The starting design is an antibody Fv that sits against a strand-rich face of nitrile hydratase subunit beta, making contact mostly through VH.

Target sequence: MPYNVIVSMRWQPGQILRVRPISRLGHSRTPGFIEGKIGRVVRDWGDFPDPEELARGNQSAPLVGVYLLEFDPSELWPQKGVRHEHRVLVDVFSPNLEPL

Starting design: VH: EVQLLESGGGLVQPGGSLRLSCAVSGIDITLHIMNWVRQAPGKGLEWIGIIFGADFTYYATWAKGRFTISRDNSKNTVYLQMNSLRAEDTAVYYCARDNQTGRPPFALDLWGQGTLVTVSS VL: DIQMTQSPSSVSASVGDRVTITCQSSPSVDPKYMSWYQQKPGKAPKLLIYEGNKLQSGVPSRFSGSGSGTDFTLTISSLQPEDFATYYCGGADRYTQELTFGGGTKVEIK

Computed backbone of the complex, before any changes:
Amino acid sequence: MPYNVIVSMRWQPGQILRVRPISRLGHSRTPGFIEGKIGRVVRDWGDFPDPEELARGNQSAPLVGVYLLEFDPSELWPQKGVRHEHRVLVDVFSPNLEPL
Amino acid sequence: EVQLLESGGGLVQPGGSLRLSCAVSGIDITLHIMNWVRQAPGKGLEWIGIIFGADFTYYATWAKGRFTISRDNSKNTVYLQMNSLRAEDTAVYYCARDNQTGRPPFALDLWGQGTLVTVSS
Amino acid sequence: DIQMTQSPSSVSASVGDRVTITCQSSPSVDPKYMSWYQQKPGKAPKLLIYEGNKLQSGVPSRFSGSGSGTDFTLTISSLQPEDFATYYCGGADRYTQELTFGGGTKVEIK
């Protein structure tokens, strides 16, 4: 039988998403500097057992989607004069992502 | 053009340890799911585990605790650390890439040539 | 864990024959997690079929995959000399994301 069938929607490469402004309760998987920021999906890694649940000893950890997102430096640091030439890539779990 | 080359195999005594390397050229391993798979002589294929993303790792139940997958992204190289080796760990060890067009993963479209590990007294 | 029972363990066949290889899983497997591989002696496996029925690039169209639930099939519609090899199915456990291979089927020249 499948685990929780309310697994998040599959997002497509190129899709623009927002990182939820506040990490999920009890979970600190999202780096603070991307919270609330808008990024582009680069890769859908697939669904995997939630690593925080596994670390808590839950051997029946529900599946979560794992996505690689790309962020524009201007989105991350809009008021700074600092320019990054390279894209910023961060893995984000599906519960911490929302559509615009 | 894309090559996966395993190395580090050899003869090791029971209870010993060995680290295998998978040197990758032609692709950036940080953008792919990389797998280890083994095959005992004359036997079938046995999946060991994966590494991807921010060094997320998942293992076959039998491999947990004895085998550890890691990588060095500056060398574009994946490693398999094997501890407490037993005779039944004698096998050819392959690294392989997951098919990036699949949803979900676990379609292994690129394979190395393998490296032989022999665990014998 | 998924158990993958592959049959037959071997088959003797002639060039031009239709060859059918089956894998039976316990428990059932979503076809999206099913793949098929070919392996020749002394070489690494080569992916033939992914997501149950999708042909990998560069693989001849005489290979096809089908099935759902617990029963999956690889078919070679007209066996060629280069097809004498061992074939493996692979299925992933959607609950644990562990890949399991079948025991293999050796296709030999008659």

All structures and binding outcomes here are computed, and none is measured. Numbering is sequential along each chain, with no antibody scheme. Binder residues carry a VH or VL label, and the others belong to the target.

VH Phe52 rests on Trp45, Phe48 and Val66, while VH Phe56 meets Val66, Asp91 and Phe93. VH Arg103 forms a salt bridge with Asp44, and VL Gln97 hydrogen-bonds to the Asp47 backbone. This design is the first reference.

## Round 1

The VH Ala54 backbone hydrogen-bonds to Asp91, and VH Pro105 rests on Phe48. A quick check on VH A54G and P105Y: predicted gain, loss, or wash?

Result: Gain, and both mutations enter the reference. VH Gly54 keeps the bond, VH Asp55 adds a backbone bond to Asp91, and VH Tyr105 finds no lasting contact. Glycine may let the loop settle closer, though neither mutation is tested alone.

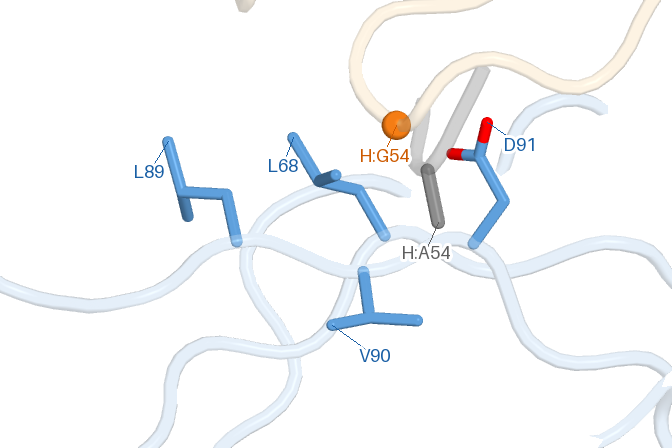
VH A54G near Val90 and Asp91, with the old side chain gray, the new orange and target residues blue. Each close-up shows one of several predicted models, with close polar atoms joined by dashes; the description keeps to bonds found in a majority of the models.

## Round 2

VH Phe52 covers Trp45, Phe48, Val66 and Asp91. VH Gly53 grazes Trp45, Leu68 and Asp91, and VL Tyr95 brushes Pro49 and Leu63. Say we introduce VH F52I and G53N with VL Y95K: gain, loss, or no real change in predicted binding?

Result: A large loss. VH Ile52 retains only Trp45, VH Asn53 meets Leu68, and two backbone bonds to Asp91 disappear. A side chain at VH 53 may displace the loop.

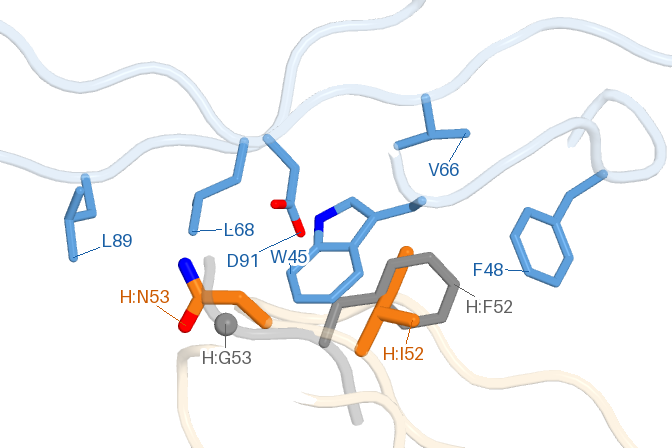
VH F52I and G53N near Trp45, Leu68 and Asp91.

## Round 3

VH Phe52 fills the patch around Trp45, VH Gly102 has no stable contact, and VL Tyr95 is peripheral. Is the variant with VH F52L, VH G102P and VL Y95S predicted to be a stronger binder or a weaker one?

Result: Stronger, and it becomes the reference. VH Leu52 keeps Trp45, Val66 and Asp91 while VH Phe56 takes up Phe48. VH Pro102 and VL Ser95 add no contacts, and the source of the gain is unclear.

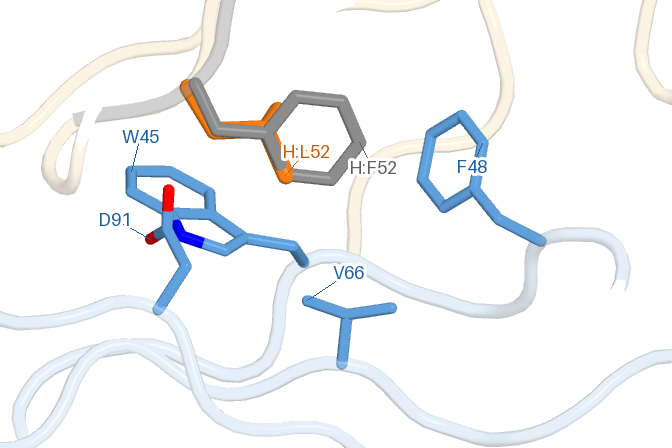
VH F52L near Trp45, Phe48 and Val66.

## Round 4

VH Pro104 touches Trp45, VH Phe106 touches Phe48, and VL Arg94 grazes Leu63. Do VH P104R and F106E with VL R94V improve predicted recognition?

Result: No, recognition is about the same, so the reference stays. Both VH contacts fade while VH Leu52 reaches Phe48, suggesting that this CDR-H3 packing is dispensable.

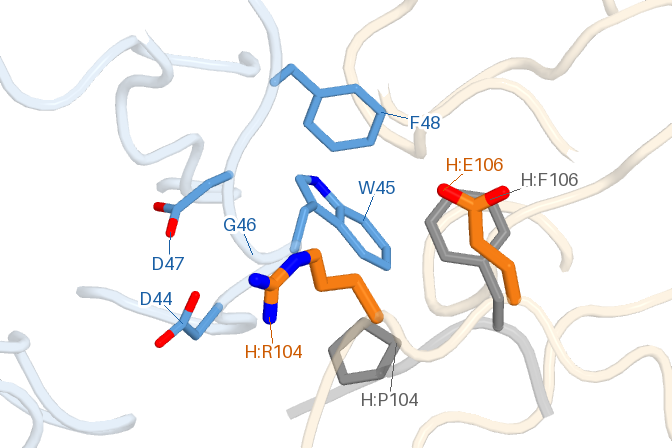
VH P104R and F106E near Trp45 and Phe48.

## Round 5

VH Ile33 and VH Leu52 share Trp45, while VH Asp28 has no settled contact. Do VH D28G, I33F and L52W sacrifice predicted binding strength?

Result: Yes, severely. The binder cannot be placed reliably, so its contacts are unknown. Two larger rings may overcrowd Trp45.

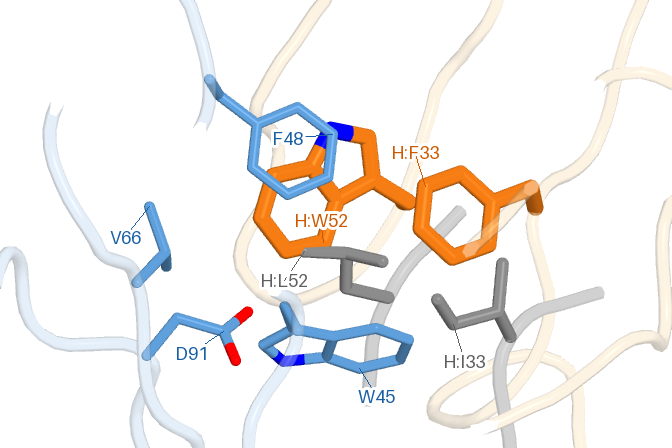
VH L52W and I33F with Trp45, Phe48 and Val66.

## Round 6

VH Leu31 packs against and backbone-bonds to Arg43, VH Phe56 meets Phe48, Asp91 and Phe93, and VH Asp28 is unengaged. A quick check on VH D28E, L31P and F56M: predicted gain, loss, or wash?

Result: Wash. VH Pro31 keeps the backbone bond, and VH Met56 trades Phe48 for Val66. A flexible hydrophobic chain apparently can stand in for the ring.

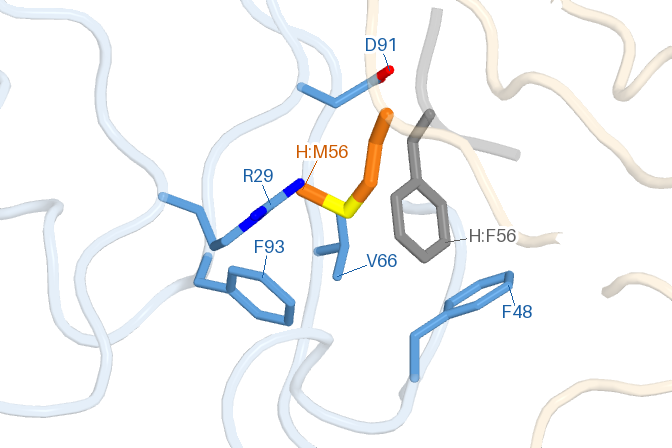
VH F56M near Val66, Asp91 and Phe93.

## Round 7

VH Leu52 touches Trp45, Val66 and Asp91, VH Phe56 touches Phe48, Asp91 and Phe93, and VL Arg94 skims Leu63. Say we introduce VH L52M and F56Y with VL R94G: gain, loss, or no real change in modelled binding?

Result: Gain, and all three are carried forward. VH Met52 adds Phe48, VH Tyr56 exchanges Phe48 for Pro51, and VH Gln100 bonds to the Asp44 backbone. Methionine's unbranched reach plausibly suits the patch, although the credit cannot be divided.

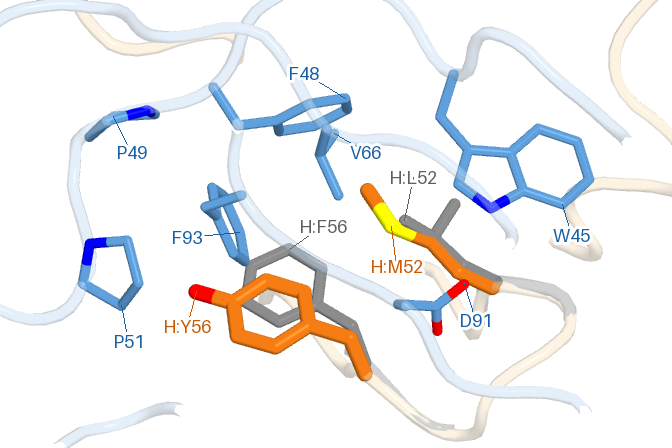
VH F56Y and L52M near Trp45, Phe48, Pro51 and Phe93.

## Round 8

VH Leu31 holds Arg43, VH Met52 spans the hydrophobic patch, and VH Gly53 grazes Trp45, Leu68, Leu89 and Asp91. Do VH L31T, M52F and G53M give a stronger predicted binder or a weaker one?

Result: Much weaker. VH Met53 presses on Trp45 and Leu68, VH Phe52 misses Val66 and Asp91, and VH Thr31 releases Arg43. Bulk at VH 53 may act as a wedge.

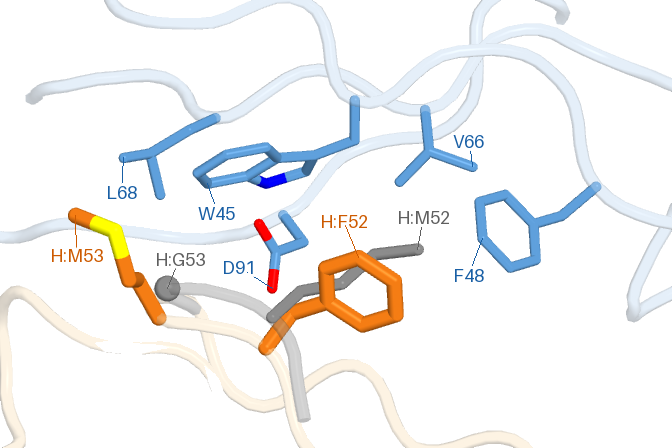
VH M52F and G53M near Trp45, Phe48 and Leu68.

## Round 9

VH Met52 contacts Trp45, Phe48, Val66 and Asp91, and the VH Asp55 backbone bonds to Asp91. Do VH M52A and D55E improve predicted recognition?

Result: No, recognition worsens. VH Glu55 preserves the bond, but VH Ala52 reaches only Trp45. Alanine is probably too short to cover the patch.

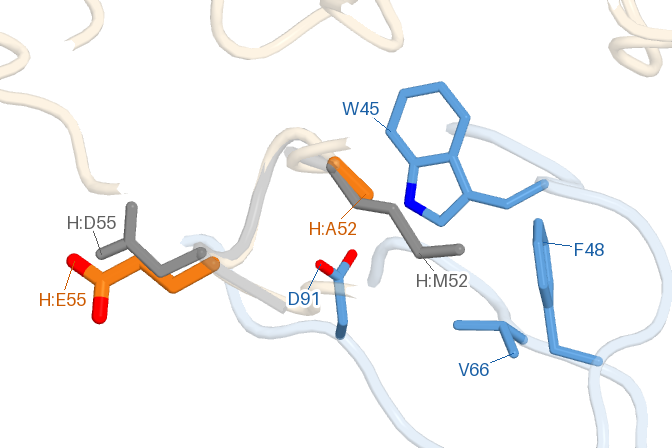
VH M52A and D55E near Trp45, Val66 and Asp91.

## Round 10

VH Thr30 leans on Leu89, VH Gly54 bonds to Asp91, and VH Pro102 brushes Asp44. Do VH T30G, G54T and P102K sacrifice expected binding strength?

Result: Yes. VH Thr54 adds packing on Val90 and Asp91 and another hydrogen bond, but VH Met52 and VH Asp55 lose Asp91, and VH Gly30 hardly reaches Leu89. The new contacts seem to cost the loop its fit.

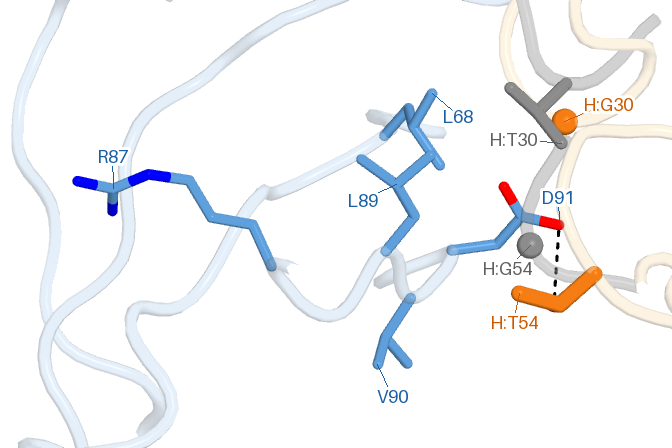
VH G54T and T30G near Leu89, Val90 and Asp91.

## Round 11

VH Gly53 and VH Gly54 lie beside Asp91, and VH Tyr58 covers Phe48 and Pro49. A quick check on VH G53M, G54H and Y58W: predicted gain, loss, or wash?

Result: A heavy loss, with no dependable pose to inspect. The glycine turn likely lacks room for these side chains.

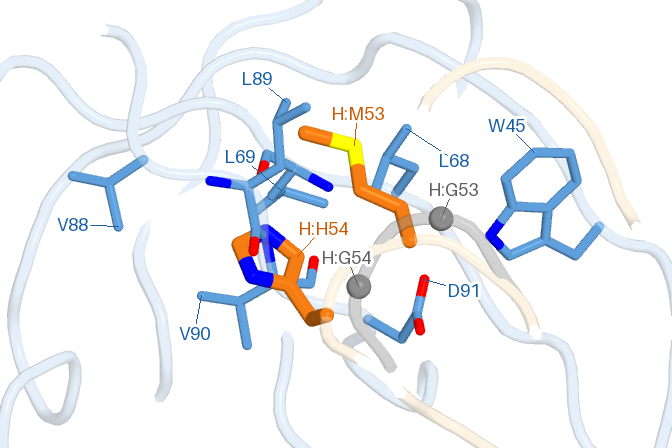
VH G53M and G54H with Trp45, Leu68 and Asp91.

## Round 12

VH Gln100 touches Arg43 and bonds to the Asp44 backbone. VH His32 skims Trp45, and VL Ser95 skims Pro49 and Leu63. Say we introduce VH H32Q and Q100S with VL S95V: does predicted binding rise, fall or hold?

Result: No real change. VH Ser100 drops the bond and only grazes Arg43, so those contacts appear optional.

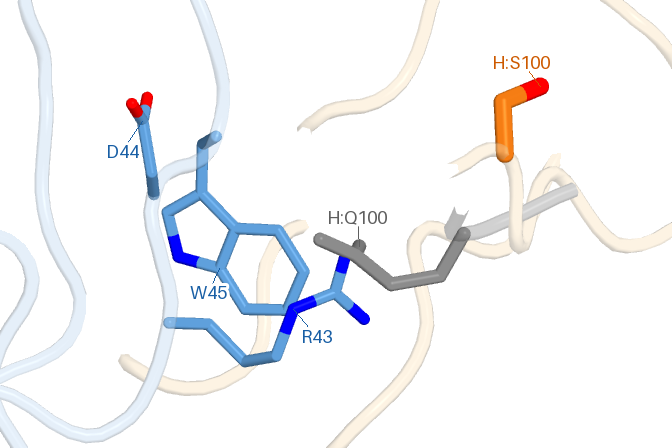
VH Q100S near Arg43 and Asp44.

## Round 13

VH Asp28 brushes Arg87, and VH Asp55 bonds to Asp91. Is the VH D28T and D55S variant a stronger predicted binder or a weaker one?

Result: Neither; it is about equivalent. VH Ser55 retains the bond, which uses the backbone and so presumably needs no acidic side chain.

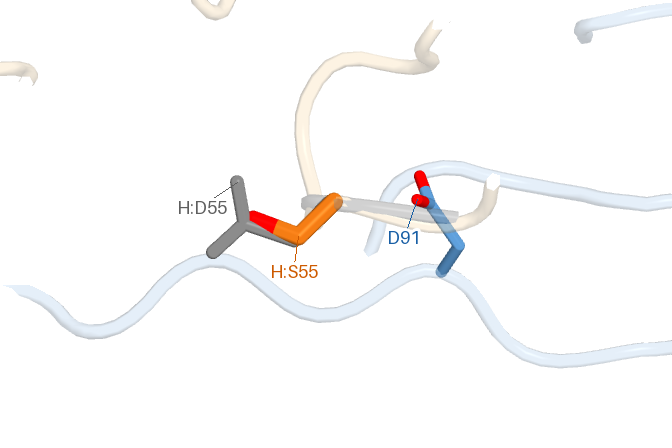
VH D55S beside Asp91.

## Round 14

VH Gly53 lightly touches the surface around Leu68, VH Gln100 engages Arg43 and Asp44, and VL Gly94 grazes Leu63. Do VH G53Y and Q100E with VL G94Y improve modelled recognition?

Result: No, it worsens sharply. VH Tyr53 meets Leu68 and Leu89, VH Glu100 salt-bridges Arg43, and VL Tyr94 rests on Leu63. Yet VH Met52 and VH Asp55 lose Asp91, again suggesting a displaced loop.

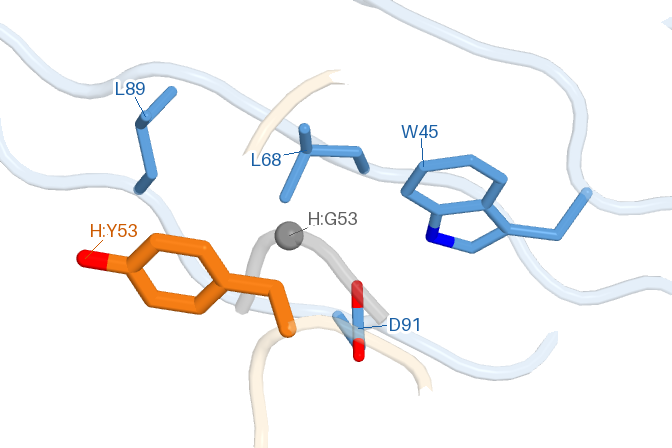
VH G53Y near Leu68, Leu89 and Asp91.

## Round 15

VH Arg103 salt-bridges Asp44 but lies near the like-charged Arg10. VH Phe106 touches Phe48, and VL Gly94 skims Leu63. Do VH R103V and F106Y with VL G94E sacrifice predicted strength?

Result: No, strength is preserved. VH Val103 still touches Asp44, and VH Tyr106 keeps Phe48. Relief from repulsion may offset the lost salt bridge.

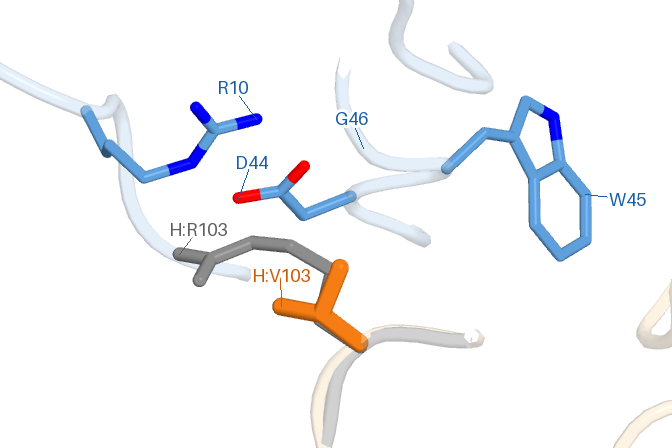
VH R103V near Arg10 and Asp44.

## Round 16

VH Gly54 bonds to Asp91, VH Tyr56 lies against Pro51, Asp91 and Phe93, and VH Arg103 pairs with Asp44. A quick check on VH G54R, Y56D and R103H: predicted gain, loss, or wash?

Result: A large loss, and no trustworthy pose emerges. Arginine may crowd the turn, while aspartate would strip away packing and bring negative charge near Asp91.

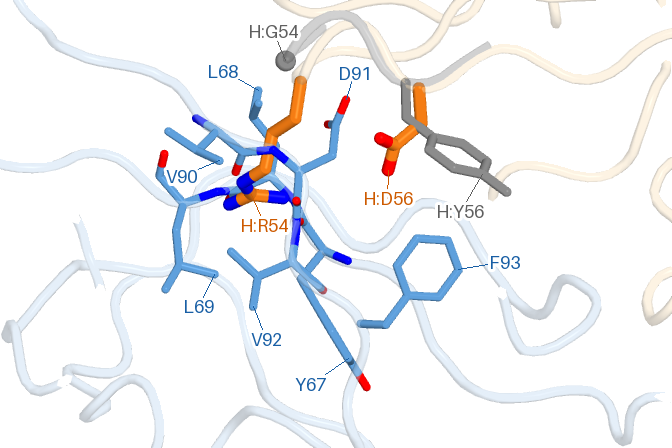
VH G54R and Y56D with Asp91 and Phe93.

## Round 17

VH Met52 covers the hydrophobic patch, while VH Gly54 and VH Asp55 backbone-bond to Asp91. Say we introduce VH M52F, G54A and D55G: gain, loss, or no real change in predicted binding?

Result: Loss. These contacts all persist, and VH Ala54 adds packing on Val90 and Asp91, so the contacts do not explain the decline.

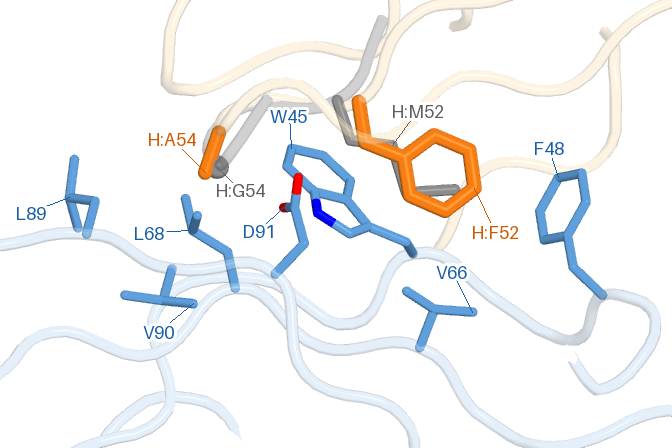
VH M52F and G54A near Trp45, Val90 and Asp91.

## Which design comes out best?

The round 7 design does, and it is predicted to bind far better than the start. It carries VH F52M, A54G, F56Y, G102P and P105Y, with VL R94G and Y95S.

Final design: VH: EVQLLESGGGLVQPGGSLRLSCAVSGIDITLHIMNWVRQAPGKGLEWIGIIMGGDYTYYATWAKGRFTISRDNSKNTVYLQMNSLRAEDTAVYYCARDNQTPRPYFALDLWGQGTLVTVSS VL: DIQMTQSPSSVSASVGDRVTITCQSSPSVDPKYMSWYQQKPGKAPKLLIYEGNKLQSGVPSRFSGSGSGTDFTLTISSLQPEDFATYYCGGADGSTQELTFGGGTKVEIK

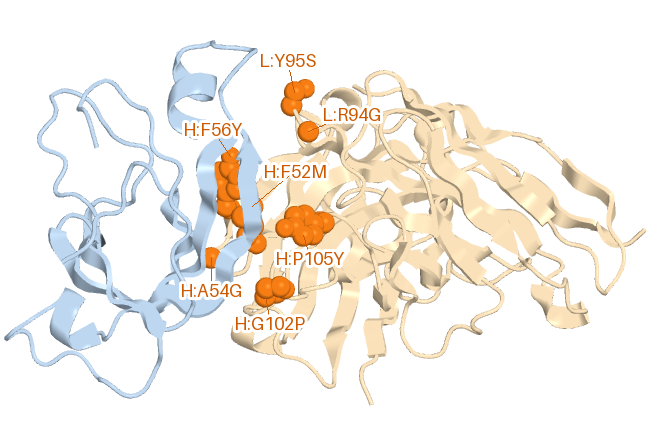
The final complex, with the target pale blue, the binder pale orange and side chains changed from the start as orange spheres.

## What does this target want?

The predictions favor an interface built on CDR-H2, though mutations come in groups and individual preferences are inferred. VH 52 does best with a flexible hydrophobic side chain such as methionine across Trp45, Phe48 and Val66. Glycines at VH 53 and 54 appear to keep the loop's backbone close to Asp91. VH 56 suits a sizeable side chain against Phe93: tyrosine in the best design, with phenylalanine and methionine also workable.

The tested positions in CDR-H3 and CDR-L3 are more forgiving, and VH 55 accepts serine. The predictions disfavor replacing either glycine, even when that adds contacts, as well as shrinking VH 52 to alanine, crowding Trp45 with larger rings, or putting an acid at VH 56.